The target was a bacterial precorrin-2 dehydrogenase.

Target sequence: MSFFPAYLKLDNKKILVVGGGKIAGDKISHLLDFTHNITIIAPEIDERVQEFITTHSLPYHKRSYQTGDVEGFFIVIVAVDDLEVQKTIYEECQKYGALCNAVDSVEYCDFIFPSYIKKGELIIAFSTSGASPALSKYLRRAIEKLLPANIASFLQELKTLRATLPKGKERMELLDKKAKEYIQKHFKG

Starting minibinder sequence: DYSEARIDAFVDRLRGLSREERYRRAREEKRRYAAEIEDPRDRLEQNEQLMIAFQLRLEELDDD

Modelled complex:
Amino acid sequence: MSFFPAYLKLDNKKILVVGGGKIAGDKISHLLDFTHNITIIAPEIDERVQEFITTHSLPYHKRSYQTGDVEGFFIVIVAVDDLEVQKTIYEECQKYGALCNAVDSVEYCDFIFPSYIKKGELIIAFSTSGASPALSKYLRRAIEKLLPANIASFLQELKTLRATLPKGKERMELLDKKAKEYIQKHFKG
Amino acid sequence: DYSEARIDAFVDRLRGLSREERYRRAREEKRRYAAEIEDPRDRLEQNEQLMIAFQLRLEELDDD
Repeated sequence: MSFFPAYLKLDNKKILVVGGGKIAGDKISHLLDFTHNITIIAPEIDERVQEFITTHSLPYHKRSYQTGDVEGFFIVIVAVDDLEVQKTIYEECQKYGALCNAVDSVEYCDFIFPSYIKKGELIIAFSTSGASPALSKYLRRAIEKLLPANIASFLQELKTLRATLPKGKERMELLDKKAKEYIQKHFKG
Repeated sequence: DYSEARIDAFVDRLRGLSREERYRRAREEKRRYAAEIEDPRDRLEQNEQLMIAFQLRLEELDDD
């Protein structure tokens, strides 16, 4: 079993979440760092999922999953406890070409949620591929501690300079110099 | 609170069960481990890693 690391472009992509419990909430919270184009289908939702729906105006259908509900979605998150429902939704995702992530079985996953750090435009994603779940947890915390506190604002500065300065060699050299000096200042060794 | 040793010990106790029973018990154990995690971000990430970790061990048993 092999997982290839990639960043997915979510612009104008719809995401379906089937389920409204604790795990659904965890995955919605993660997704909300990247997109608000999330639809929820569940007969019941907990308080935290309700807060996400209200705060971000997410479409919500108060019912169970029905055949064909995955049509038109780029990603489908299956966060229900019933393994046969997970299998059914996964098989429909294969038919309609949606990427599926299920809660209990890798067999029903086209992708996994990595450990990640997001600091403005900086995204660091990693996985131990199941070799050490414990190391994965501690590694995220260790990496977060190593990052300079101002890395998000520094990246925003570079983005602004790129947007406001004339295209050309001088801009390229300035941006390269600032990036190099930032690394040298904050990551000695 | 879990570790590779805890996962390995649990999977070792599944030897001799049917494939269906081994996979069912592993899913339940993964859910128990994930439920012990209070932090939602840690819980999400660990659930994904545990799902993979159990699958790898179960596949090794399938080869026996």

All structures and changes in binding described here were computed, not measured.

The first trial combined R27I in helix 2 with R43W and E45N in helix 3, and it underperformed the starting design in silico. Ile27 kept the arginine's contacts with the target's Leu83 and Asp104. However, Trp43 and Asn45 gave up salt bridges to the target's Asp26 and Arg140, respectively. New contacts with target Ile23 and Ser136 apparently did not make up for the lost charge pairing.

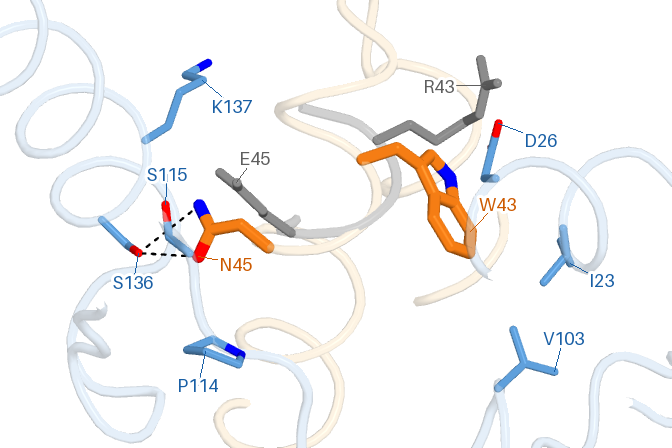
E45N and R43W near target Ile23, Asp26, Ser115 and Ser136, with old side chains gray, new ones orange and target residues blue. In every panel, a dashed line is a polar contact in that particular model; the text counts only contacts that most of the models share.

With L44Q, M51L and A53G, all in helix 3, computed binding went up. Gln44 stayed against the target's Asp26 and Lys27, charged neighbors that may suit an amide better than a leucine. Leu51 retained the methionine's contacts with target Asp104, Ser105 and Val106, while Gly53 only grazed target Gly130 and Pro133. The contacts, mostly reduced, did not explain the gain. This design became the parent sequence.

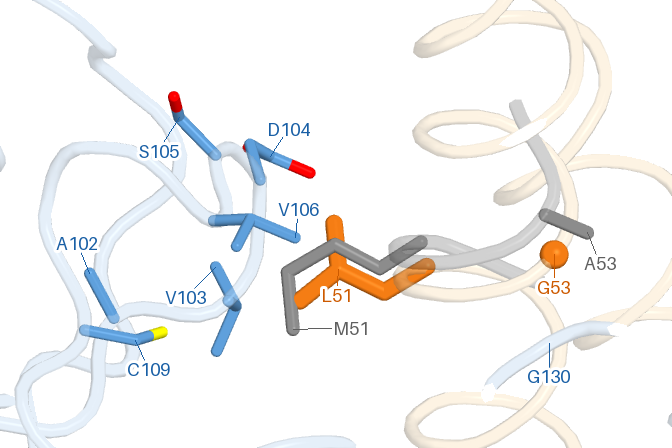
M51L and A53G beside target Asp104, Ser105, Val106 and Gly130.

Y2L in the N-terminal loop, with R41L, Q44V and L50Y in helix 3, was far inferior by the score. No reliable binding mode emerged. Among the possible causes, leucine could not reproduce Arg41's salt bridge to the target's Glu144, and tyrosine added bulk where Leu50 had rested on target Pro133.

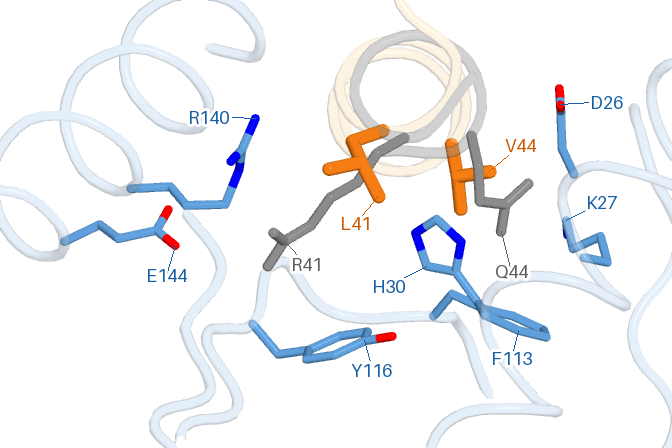
Q44V and R41L with target Asp26, Lys27, Tyr116 and Glu144.

Computed binding fell sharply with the helix 3 substitutions Q49N, R57H and E59F. The shorter Asn49 kept the target's Pro133 but no longer reached its Ser136. His57 lost the arginine's hydrogen bonds to the target backbone at Gly130 and Ala131, and binder Glu4 also let go of target Ser132 and Ala134. Phe59 settled against target Met1, seemingly a poor exchange.

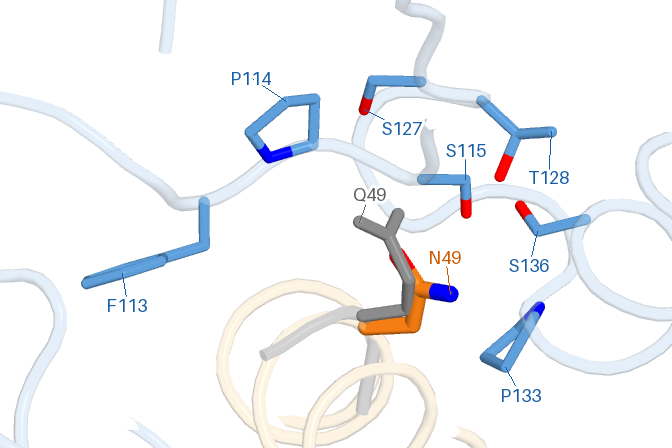
Q49N among target Ser127, Thr128, Pro133 and Ser136.

The next trial, R27Q, D42M and L50F, also underperformed badly in silico. Gln27 gained hydrogen bonds to the target's Asp81 backbone and Asp104. In helix 3, however, neutral Met42 forfeited the aspartate's salt bridges to target Arg140 and Arg141, and Phe50 only brushed target Pro133. That basic patch probably favors an acidic partner.

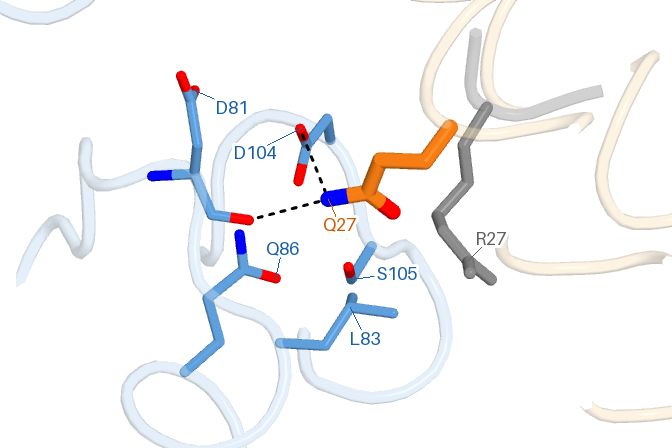
R27Q beside target Asp81, Leu83 and Asp104.

R31K, Q46K, Q55M and R57F together scored far below the parent sequence, and the binder could not be placed with confidence. Arg31 in helix 2 had bridged the target's Asp81 and Asp104, which lysine's smaller charged group may do less well. Gln46 and Arg57 had hydrogen-bonded to the target backbone, a role impossible for the Phe57 side chain.

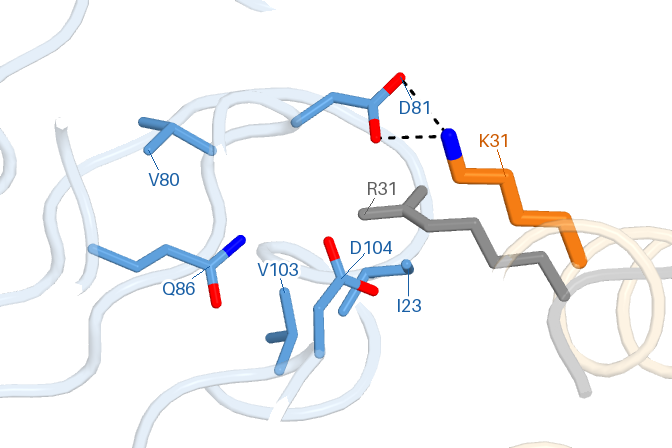
R31K near target Asp81 and Asp104.

For K30V, R41Y, Q55K and E59M, computed binding dropped steeply, again without a dependable pose. Lys30 in helix 2 had paired with the target's Asp104 and hydrogen-bonded to its Val103 backbone; a valine side chain can do neither. Tyr41 removed the charge that had paired with target Glu144.

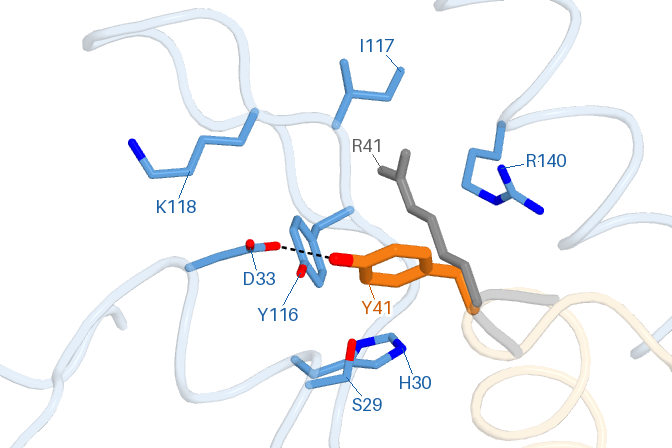
R41Y near target Tyr116 and Arg140.

D42Y, R43E, E45L and Q46E, clustered in helix 3, were greatly inferior by the score and left the complex uncertain. They removed the acids paired with the target's Arg140 and Arg141 and reversed the charge facing its Asp26, plausibly turning attraction into repulsion.

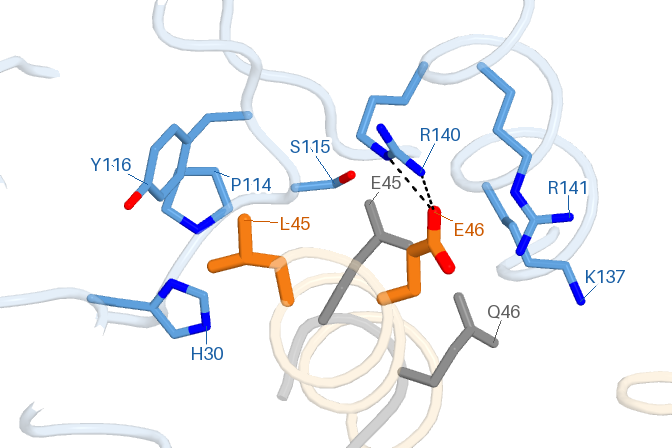
E45L and Q46E near target Ser115, Lys137, Arg140 and Arg141.

Y2S, Q44L and E45M underperformed by a wide margin in silico. Ser2 made no lasting target contact, and the restored Leu44 touched the target's Asp26 and His30 but left its Lys27. Met45 still lay against target Ser115 and Arg140, without the glutamate's hydrogen bond or salt bridge. As with Asn45, filling the space seemed no replacement for the charge.

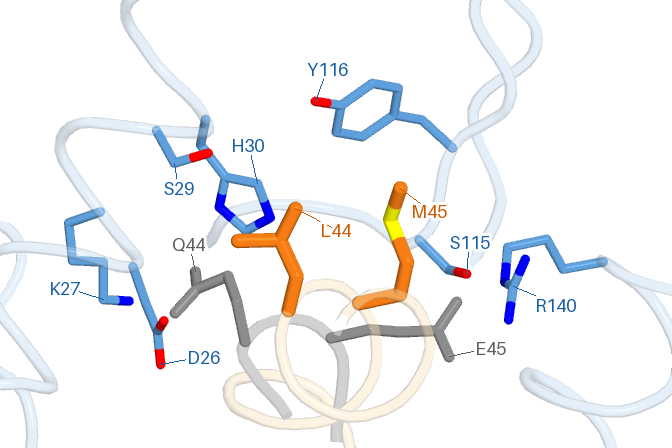
E45M and Q44L with target Asp26, His30, Ser115 and Arg140.

Computed binding went down with K30R, Q44V, G53A and L56E. Arg30 kept the salt bridge to the target's Asp104 but lost the hydrogen bond to its Val103. Val44 added contacts with target His30 and Phe113, Ala53 met target Gly130, and Glu56 brought a charge against target Met1. Binder Glu4 also lost its hold on target Ser132 and Ala134, so the extra packing may have cost polar contacts.

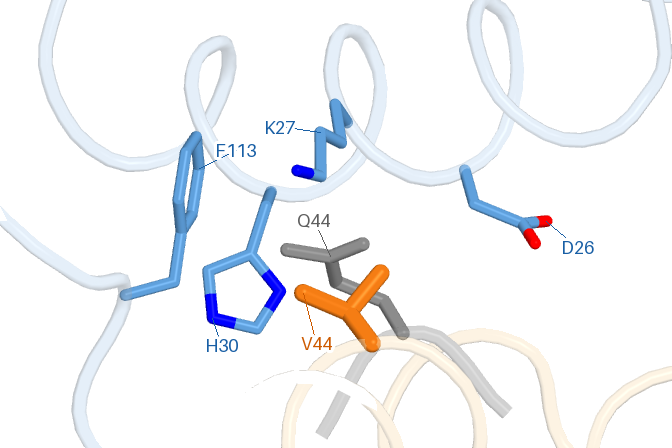
Q44V among target Asp26, Lys27, His30 and Phe113.

E4Q in helix 1, with R43K, E48I and L56T in helix 3, proved far inferior by the score and gave no convincing pose. Glu48 had formed a salt bridge with the target's Lys27 and hydrogen bonds with its Asn101 and Phe113 backbone. Isoleucine could supply none of these, making it a likely contributor.

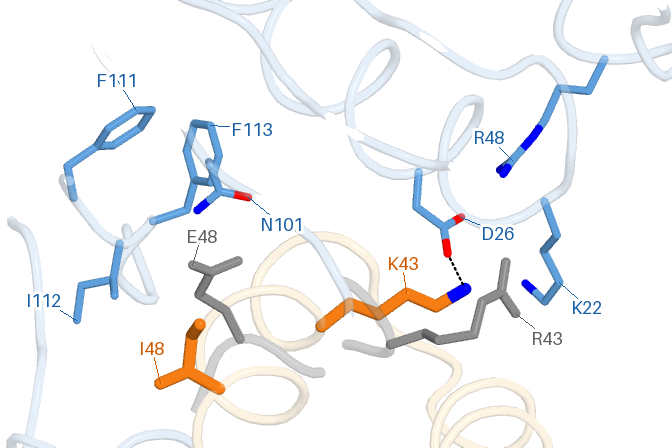
E48I and R43K near target Lys22, Asp26, Asn101 and Phe113.

E4L, R43Q and E48L likewise sent computed binding far down, with the binder's position unresolved. Position 48 was again hydrophobic, Gln43 lacked the charge for the target's Asp26, and leucine could not copy Glu4's side-chain hydrogen bonding near target Ser132 and Ala134. Because the same three positions had changed in the previous trial, their effects could not be separated.

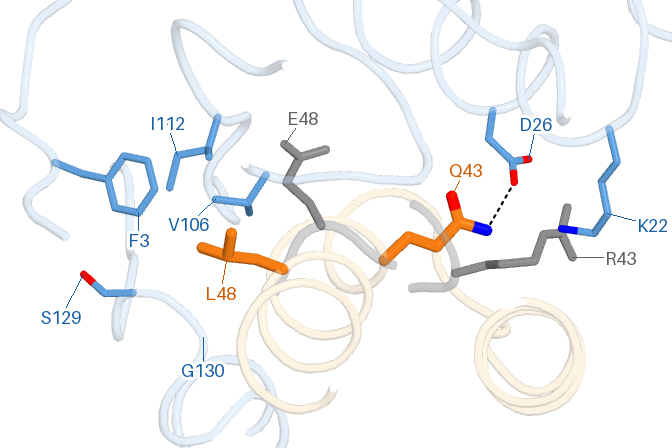
E48L and R43Q near target Lys22, Asp26 and Ile112.

The combination of E4D, K30R and G53A was about level with the parent sequence by the score and was not kept. Asp4 preserved the hydrogen bonds to the target's Ser132 and Ala134 backbone, and Arg30 held both target Val103 and Asp104. Ala53 sat closer to target Gly130 and Pro133 without evident benefit. Conserved chemistry appeared to be tolerated.

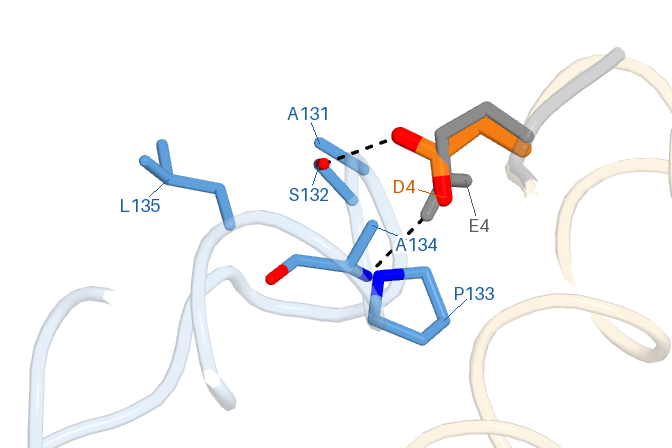
E4D beside target Ser132, Pro133 and Ala134.

E4D and K30R, now joined by Q55H and D64E, outperformed the parent sequence in silico. Asp4 and Arg30 again kept their predecessors' polar contacts, and binder Tyr2 gained contacts with the target's Pro133 and Lys137. His55 in helix 3 lay against target Met1 and Val106, as glutamine had, while C-terminal Glu64 made no steady contact. The histidine ring may suit that nonpolar patch, but the comparison with the previous trial also involved positions 53 and 64. All four substitutions entered the new parent sequence.

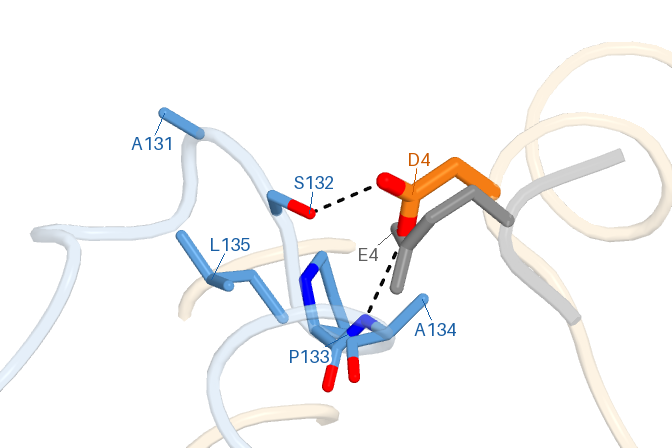
E4D with target Ala131, Ser132, Pro133 and Ala134.

Q44E, G53A and H55R lowered computed binding markedly. Glu44 turned the glutamine's hydrogen bond with the target's Lys27 into a salt bridge, but also placed a negative charge beside target Asp26. Ala53 touched target Gly130 and Pro133, and Arg55 put a positive charge against nonpolar target Met1 and Val106. Either charge may have been unfavorable, and binder Tyr2 also lost target Lys137.

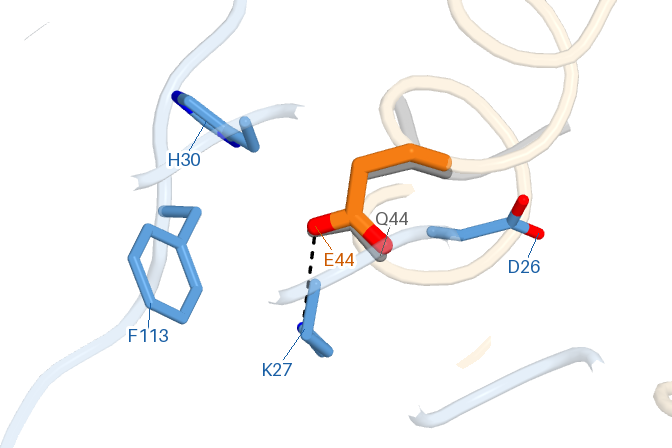
Q44E among target Asp26, Lys27, His30 and Phe113.

The best design carried E4D, K30R, L44Q, M51L, A53G, Q55H and D64E. It was far superior to the start by the score, with a confidently predicted interface.

Final sequence: DYSDARIDAFVDRLRGLSREERYRRAREERRRYAAEIEDPRDRQEQNEQLLIGFHLRLEELDDE

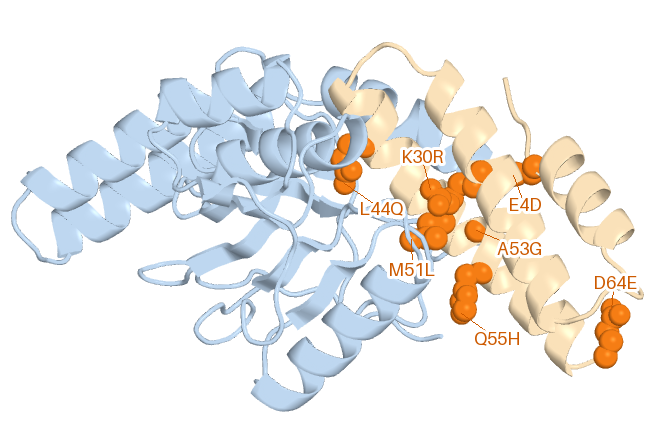
The final complex, with the target pale blue, the binder pale orange and side chains that differ from the start as orange spheres.

Although no substitution was tested alone, the predictions favored a binder that matched this target's charges, chiefly through helix 3. They favored acids at binder positions 42 and 45 for target Arg140 and Arg141, glutamate at 48 for target Lys27, and arginine at 43 for target Asp26. In helix 2, basic residues at 30 and 31 suited target Asp104 and Asp81. Binder Asp4, Arg41, Gln49 and Arg57 supplied hydrogen bonds, many to the target backbone.

Nonpolar contact came from binder Leu50 on target Pro133 and from binder Leu51, Ile52, His55 and Leu56 around target Met1, Val106 and Ile112. The best designs had neutral, polar glutamine at 44 and glycine at 53. The predictions argued against replacing salt-bridging residues with hydrophobic ones, and more tentatively against aromatics at 50 or charges at 55 and 56.